The target is shikimate kinase from Vagococcus.

Target sequence: MNDGIVLVGFMGSGKSSVAQALSQQTSLPVVDLDRLIETTTGQTIPTIFSTQGEREFRHIETTCLRQVINMPAIISTGGGIVLSEENRHILKASFKTVVWLQADFDTYYKRITEDKQNSRPIANQSSKNDLAKIEQERRVLYEAVADVVIDVSKLTVNQIASQMLESIVK

Starting binder sequence: MTIKYPTKSDEEAVEIIREQLKKLKEDGISPDELENLVLPPQQNANGEWYVFVYYKSGKDKERILRILREVYDEYLKR

This is the structural model for those sequences.
């Protein structure tokens, strides 16, 4: 019955923390897609980008998404997962509830700049204005795949998880 | 179908997963059959690490599960 949840959203939206809280409340395992990519390839994501390029990374990402999309799980995705048309098709065709963790850009930026272990290539190489443009361009894509939108700007991780579970009851 | 294999760390879980995938390929498990298998590293609420085995279904189930266990058992001996 519960096929699980896919979390989408820009970097800094709290997808990993929310996924862990959802797992604690639902008994579903967490699949962090970026972690699965790194485990499966034996390479970090920055290394994949620098040695093979973004196109190859998106192909690997799509392969991993296909493997997990039908697993009963809470899937945490990278912020760029929606850039691939094939990924958007997979998300829309699935039985999982796709949830967009939405905030205003300043909320994302604060979390990104306060995270000392940030390994995301775009965040490390971009000005604030560049990140805002990227985030704005991605918003339409998150909206296109999302079944549920939750504004996370004013909520704790546990409040987000609880609100999400209330919204998913069908 | 799910199975949990406890590990001592994230790094150990990753090593086990990569060896499991390697052995499955060496044994001739097809890419199509491997698509029914997901091996994410996991950490529970107590901070304990494990390999989570999810296998949807397939014709090589017993062979796959045997290989996954054999790799795990070899790591336990280390």
């Amino acid at each position: 019955m519960n096929d699980g949840i896919v979390l989408v959203g820009f970097m800094g939206s709290g997808k990993s923390s929310v996924a862990q809280a959802l797992s604690q409340q639902t008994s579903l395992p967490v699949v962090d897609l970026d972690r699965l990519i790194e485990t499966t390839t034996g390479q970090t994501i920055p290394t994949i980008f620098s040695t093979q390029g973004e196109r190859e990374f998106r192909h690997i990402e799509t392969t991993c998404l296909r493997q997990v999309i039908n697993m009963p799980a809470i899937i945490s995705t990278g912020g760029g997962i929606v850039l691939s048309e094939e990924n958007r098709h997979i998300l829309k065709a699935s039985f999982k509830t796709v949830v967009w963790l939405q905030a205003d850009f300043d909320t994302y930026y604060k979390r990104i700049t306060e995270d000392k272990q940030n390994s995301r290539p775009i965040a490390n190489q971009s000005s604030k204005n560049d990140l805002a443009k990227i985030e704005q361009e991605r918003r339409v894509l998150y909206e296109a795949v999302a079944d549920v939108v939750i504004d996370v700007s004013k909520l704790t991780v546990n409040q987000i998880a609880s609100q999400m579970l209330e919204s998913i009851v069908k | 179908m799910t199975i949990k294999y406890p590990t001592k760390s994230d790094e150990e879980a990753v090593e086990i997963i990569r060896e499991q995938l390697k052995k499955l390929k060496e044994d001739g498990i097809s890419p199509d059959e491997l698509e029914n298998l997901v091996l994410p590293p996991q950490q529970n609420a107590n901070g304990e690490w494990y390999v989570f085995v999810y296998y949807k279904s397939g014709k090589d189930k017993e062979r796959i599960l045997r290989i996954l266990r054999e790799v795990y058992d070899e790591y336990l001996k280390r």

Every structure and every effect on binding described here is computed, and none is measured.

Suppose the binder's Leu39, which grazes the target's Leu36, became Val, and its Phe52, which rests against the target's Pro29 and Met71, became Asp. Would it be a poorer binder? Yes, the prediction is for a poorer one, so both mutations are dropped. The model can no longer place the binder reliably. A charged carboxylate probably suits that nonpolar patch badly, though the shorter side chain at 39 may share the blame.

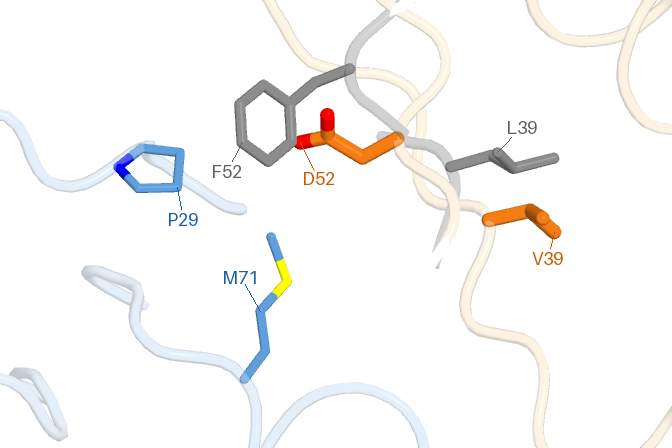
Phe52 to Asp and Leu39 to Val are shown with the target's Pro29 and Met71, with old side chains in gray, new ones in orange and target residues in blue. Only one of the repeated predictions is pictured each time, with dashes for its possible hydrogen bonds; the text follows the consensus of the predictions, so the two can differ.

Arg18, in the binder's first helix, hydrogen bonds to the backbone of the target's Thr39 and Thr40. If it were changed to Leu, would binding suffer? Yes, predicted binding would suffer, and Arg stays. No trustworthy binding arrangement emerges. Leucine's side chain cannot donate a hydrogen bond, which likely matters opposite exposed backbone carbonyls.

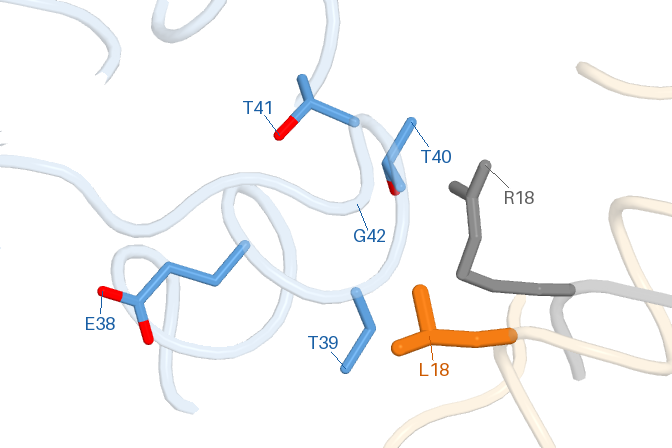
Arg18 to Leu is shown with target residues Glu38 through Gly42.

Ile17, in the same helix, lies against the target's Thr39. Does Ile17 to Thr undermine what the best design so far does well? Yes, in the prediction it does, and it is discarded. The binder's placement becomes uncertain. Threonine keeps isoleucine's branching but is smaller and more polar, so it probably covers the target's threonine less well.

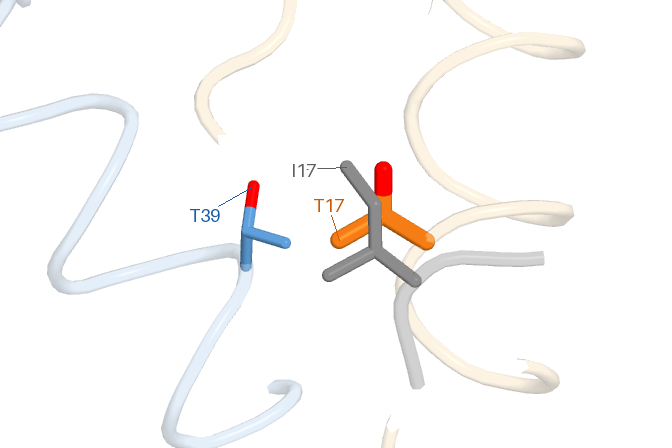
Ile17 to Thr is shown with the target's Thr39.

The binder's Asp10 forms a salt bridge with the target's Arg35. How does an Asp10 to Met variant fare against the best design so far? It is predicted to fare worse, so Asp remains. The model finds no convincing way to dock it. Methionine is neutral, and the lost charge pairing is the likely cause.

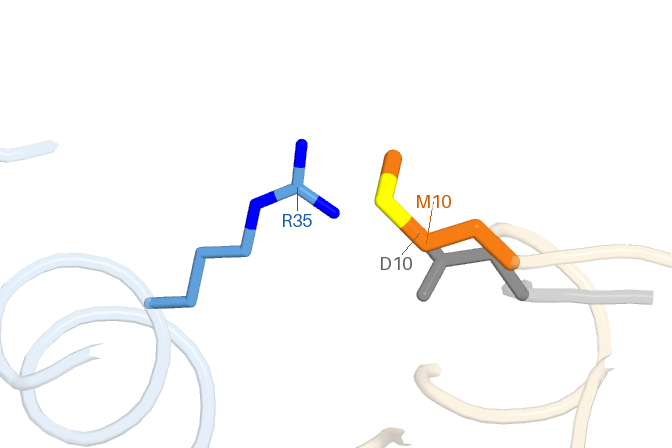
Asp10 to Met is shown with the target's Arg35.

What consequence do Arg18 to Gln and Ala45 to Lys have together, given that Arg18 bonds to the backbone of the target's Thr39 and Thr40, and the binder's loop residue Ala45 touches the target's Gln24? Predicted binding becomes stronger, and this is now the best design so far. Gln18 retains the hydrogen bond to Thr39, while Lys45 makes no lasting contact. Unlike leucine, glutamine can donate a hydrogen bond, which may be why it is accepted. The contacts do not explain the gain, however, and neither mutation can claim it alone.

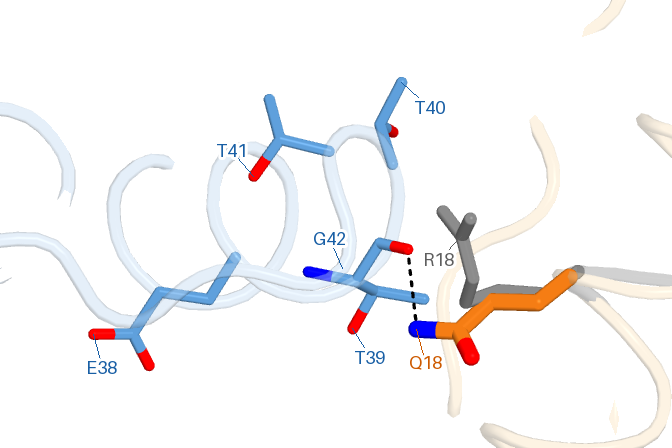
Arg18 to Gln is shown with target residues Glu38 through Gly42.

The binder's Lys25 has no stable contact with the target, while Tyr54, on its third strand, sits against the target's Met71 and Pro72. Should you prioritize Lys25 to Arg with Tyr54 to Trp? Yes, predicted binding rises, and both are carried forward. Trp54 keeps the old partners and also reaches the target's Asn70, while Arg25 has no regular partner in this model. The target's Gln67 gains a hydrogen bond from the backbone of binder Leu34 and a contact with binder Glu35. The broader indole ring plausibly covers this loop better, though the step does not separate the two mutations.

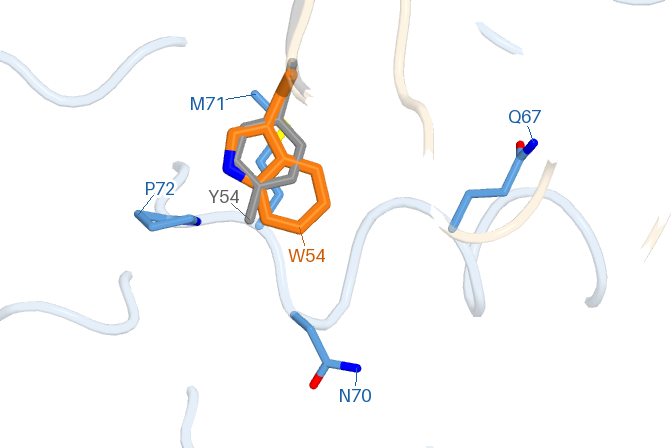
Tyr54 to Trp is shown with the target's Gln67, Asn70, Met71 and Pro72.

Suppose Pro40, which lies on the binder's second strand against the target's Val31, became Ile. Would this make a poorer binder? No, a better one by prediction, and Ile40 is kept. It only brushes the target's Val30, Val31, Leu36 and Met71, but the backbone of binder Leu37 now hydrogen bonds to the target's Gln67. Proline restricts a backbone and lacks an amide hydrogen, so replacing it may let the strand settle more comfortably along this nonpolar surface.

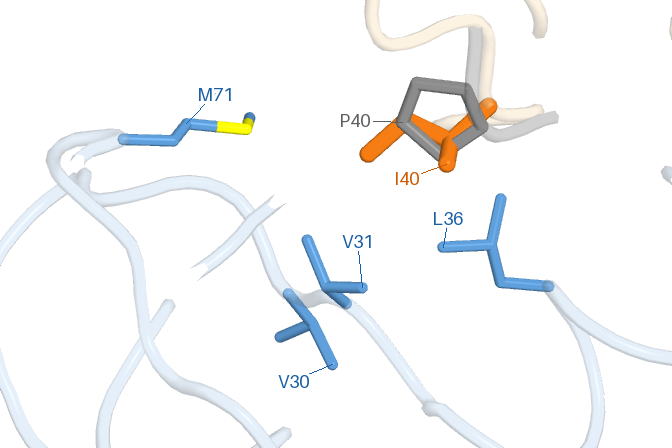
Pro40 to Ile is shown with the target's Val30, Val31, Leu36 and Met71.

In this design, Leu21 of the binder's first helix leans on the target's Thr40. If Leu21 were changed to Arg, would binding suffer? Yes, it is expected to, so Leu stays. Arg21 still touches Thr40, but the hydrogen bond between the binder's Leu37 backbone and the target's Gln67 disappears. A long, charged side chain here may shift how the binder sits, with effects beyond its own neighbors.

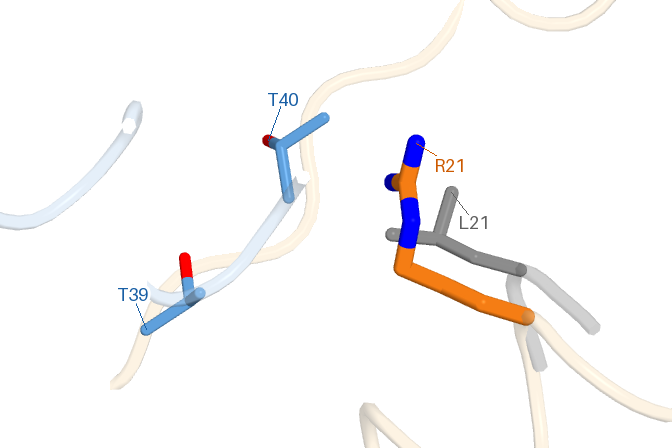
Leu21 to Arg is shown with the target's Thr39 and Thr40.

The binder's Leu37 meets the target through that backbone hydrogen bond to Gln67. Does Leu37 to Val undermine the best design so far? No, it builds on it in the prediction, and Val37 is adopted. The same bond persists, so the contacts offer no explanation. Valine generally favors strands and may help hold this one in shape.

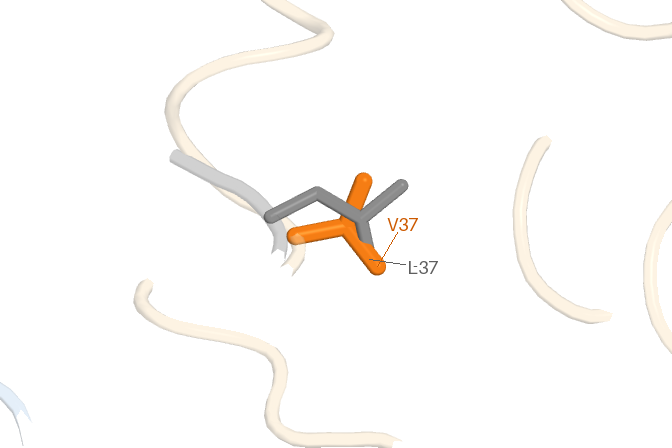
Leu37 to Val is shown, with no target residue near enough to draw.

The binder's Asp10 pairs with the target's Arg35, and its Val38 nestles against the target's Gln67, Val68 and Met71. How does a variant with Asp10 to Trp and Val38 to Lys fare? It fares far worse in the prediction and is set aside. No reliable complex is modelled. Tryptophan cannot form the salt bridge, and lysine brings a charge to a largely nonpolar spot. Either could do harm, and their shares are unknown.

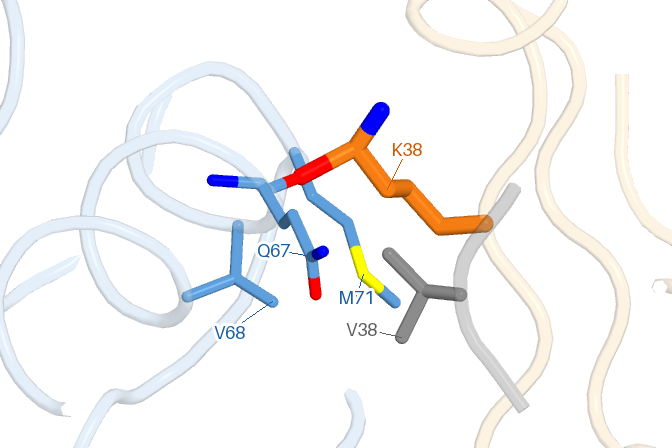
Val38 to Lys is shown with the target's Gln67, Val68 and Met71.

The binder's Glu35 now touches the target's Thr63, its Asn44 has no consistent partner, and its Phe52 covers the target's Pro29 and Met71. What consequence do Glu35 to Leu, Asn44 to Asp and Phe52 to Leu have together? Computed binding becomes stronger, and all three join the best design so far. Leu35, in the second helix, lies against the target's Gln67, Asp44 stays unengaged, and Leu52 keeps Pro29 but lets go of Met71. Binder Leu21 also loses touch with the target's Thr40. Credit cannot be divided, but position 52 apparently needs no aromatic ring, and leucine preserves the nonpolar character that aspartate removed.

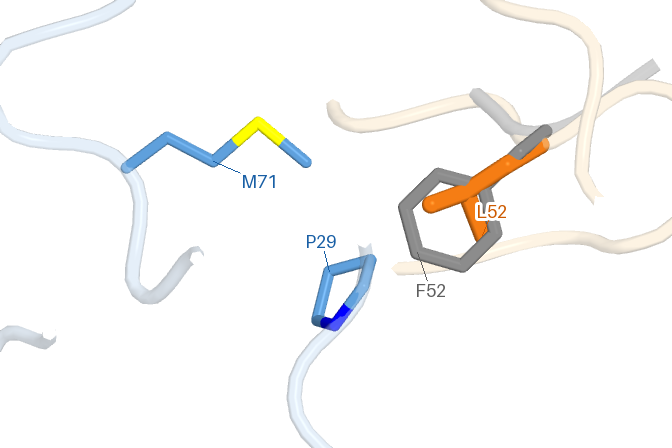
Phe52 to Leu is shown with the target's Pro29 and Met71.

Leu68 and Arg69, in the binder's third helix, make no lasting contact with the target. Should you prioritize Leu68 to Ile with Arg69 to Lys? There is no particular reason to, since predicted binding is about unchanged, and the pair is not kept. Neither new residue engages the target, and each resembles the one it replaces, which probably explains the indifference.

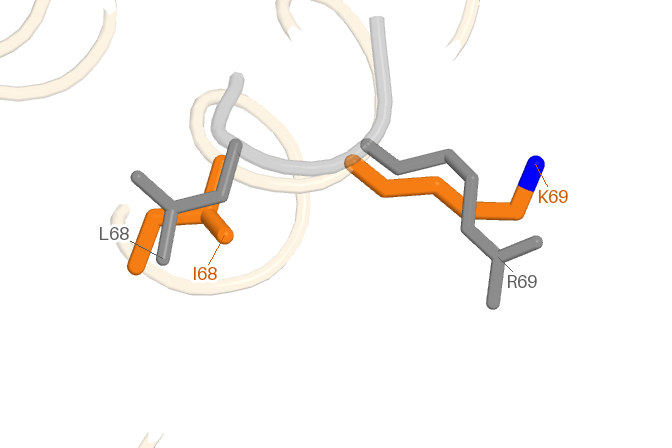
Leu68 to Ile and Arg69 to Lys are shown, with no target residue within drawing range.

Suppose the binder's Leu39, still only skimming the target's Leu36, became Ala. Would this be a poorer binder? Yes, a poorer one according to the model, so Leu39 stays. Ala39 skims Leu36 too, but a hydrogen bond that binder Arg25 has by now formed with the backbone of the target's Thr40 is lost. Leucine's bulk may help position the first helix against the strand. That would also fit the earlier setback with valine, although valine was not tried alone.

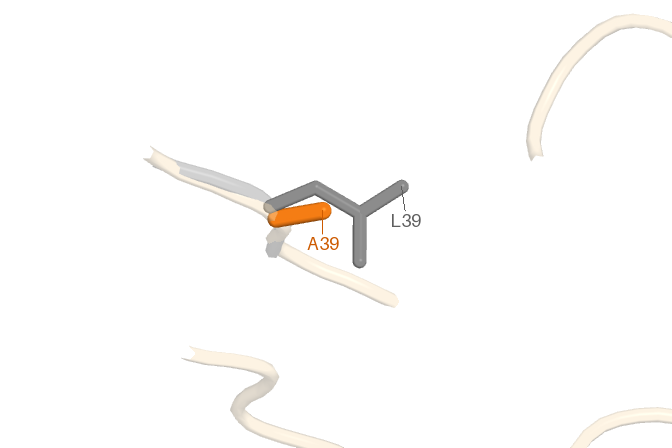
Leu39 to Ala is shown, with no target residue close enough to appear.

Neither Asp27, in the binder's first helix, nor its Arg69 holds on to the target. If Asp27 to Glu and Arg69 to Lys were made, would binding suffer? No, it is predicted to hold about steady, and the best design so far stands. The replacements also stay clear of the target. Both preserve their charge, so there is probably little for the interface to notice.

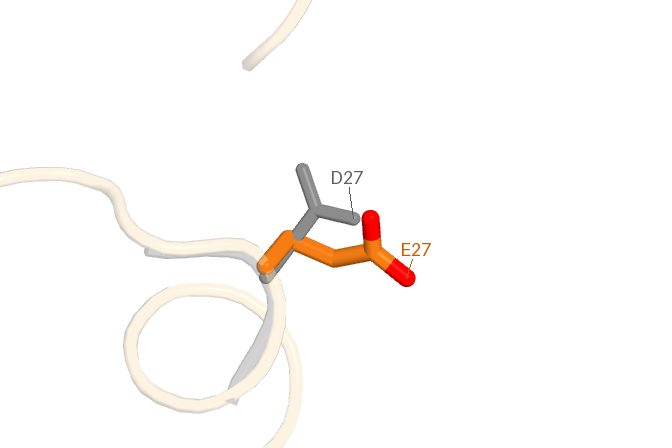
Asp27 to Glu is shown, with no target residue near enough to include.

Leu76, near the end of the binder's third helix, has no regular partner on the target. Does Leu76 to Met undermine the best design so far? No, it keeps pace in the prediction, though it is not adopted. Met76 finds no partner either, and exchanging similar nonpolar side chains outside the interface likely changes little.

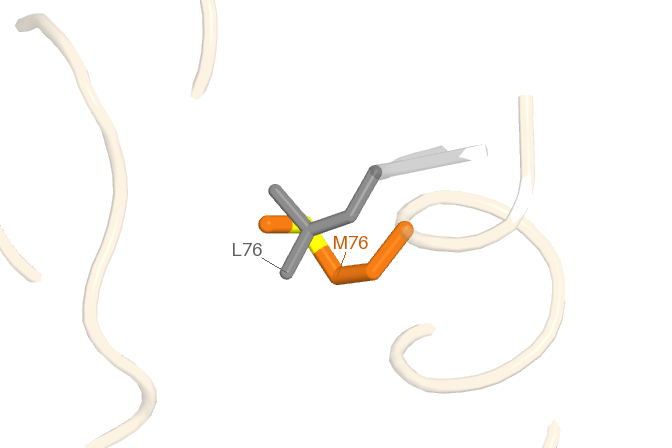
Leu76 to Met is shown, with no target residue in drawing range.

How does Leu68 to Ile fare by itself, at a binder position with no persistent target contact? It is predicted to fare about equally, and Leu is retained. Ile68 is just as uninvolved. This suggests that the earlier pairing with Arg69 to Lys did not hide two opposing effects.

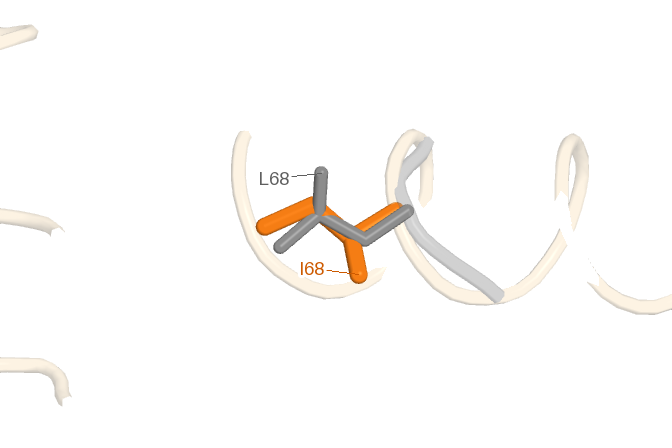
Leu68 to Ile is shown, with no target residue close enough to draw.

What consequence do Asp10 to Gln and Val38 to Tyr have, where the binder's Asp10 pairs with the target's Arg35 and its Val38 fits against the target's Gln67, Val68 and Met71? Predicted binding becomes far weaker, and both are rejected. The model cannot settle on a placement. Glutamine is polar but lacks the negative charge, and tyrosine may be too large for valine's niche. Every replacement tried at 10 removes that charge, while those at 38 never come alone, so the case for valine is less direct.

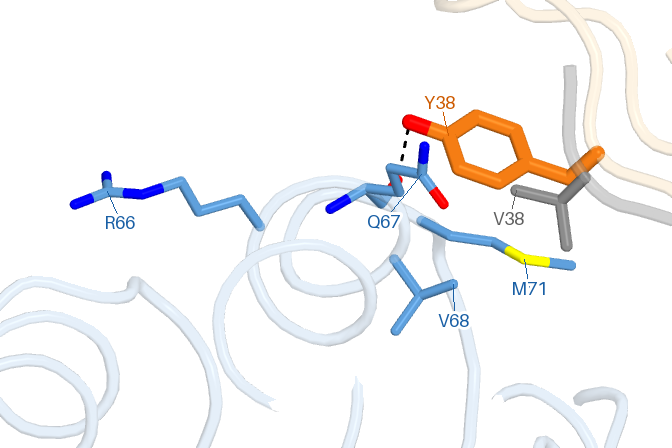
Val38 to Tyr is shown with the target's Arg66, Gln67, Val68 and Met71.

The binder's Gln42 rests on the target's Pro29 and hydrogen bonds to the backbone of Val30, while its Trp54 spans the target's Asn70, Met71 and Pro72. Should you prioritize Gln42 to Val with Trp54 to Tyr? No, predicted binding falls, and neither is kept. Val42 merely grazes Val30, and Tyr54 misses Asn70. Binder Arg25 also loses its bond to the target's Thr40, and binder Val38 parts from Met71. The binder's Leu21, Ile40 and Leu52 gain contact with the target's Thr40, Leu36 and Met71, respectively, but this apparently cannot make up for the lost hydrogen bonds and smaller ring. Either mutation could be responsible.

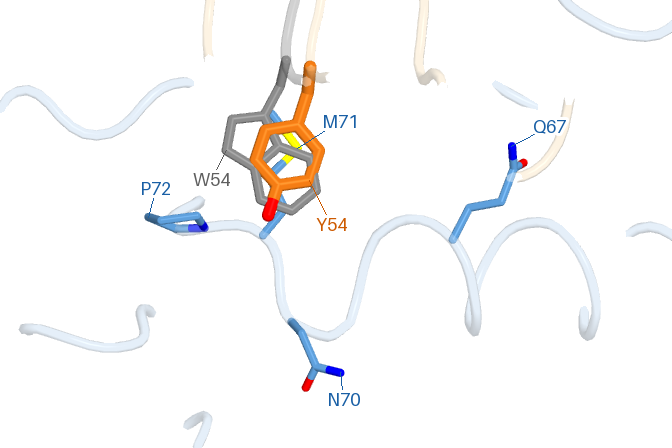
Trp54 to Tyr is shown with the target's Gln67, Asn70, Met71 and Pro72.

The best design overall carries Arg18 to Gln, Lys25 to Arg, Glu35 to Leu, Leu37 to Val, Pro40 to Ile, Asn44 to Asp, Ala45 to Lys, Phe52 to Leu and Tyr54 to Trp. It is predicted to bind far better than the starting design, and its interface is modelled with confidence.

Final binder sequence: MTIKYPTKSDEEAVEIIQEQLKKLREDGISPDELLNVVLIPQQDKNGEWYVLVWYKSGKDKERILRILREVYDEYLKR

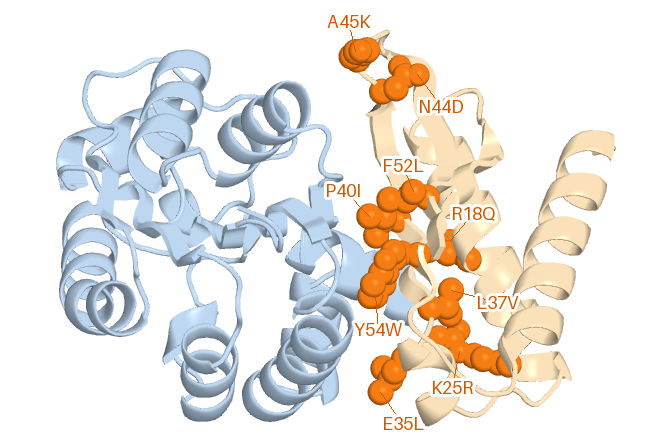
The whole final complex is shown with the target in pale blue, the binder in pale orange and side chains that differ from the start as orange spheres.

Along the binder's first helix, the predictions favor a negative charge at 10 for the target's Arg35, a nonpolar Ile17 against its Thr39, and Arg25 reaching the backbone of its Thr40. Across the target's surface from Gln67 to Pro72, they favor nonpolar Leu35, a compact Val38, a broad Trp54 and a hydrogen bond from the Val37 backbone. Near the target's Pro29 and Val30, they favor nonpolar Leu52 and a hydrogen-bonding Gln42. Several of these preferences rest on combined mutations and are correspondingly less certain.

The predictions also favor Ile over Pro at binder position 40 and full-sized Leu39, although both touch the target only lightly. They argue against removing the charge at 10, putting Thr at 17, Leu at 18 or Arg at 21, and, more tentatively, placing charge at 38 or 52 or a large ring at 38. Conservative changes at 27, 68, 69 and 76 make little predicted difference.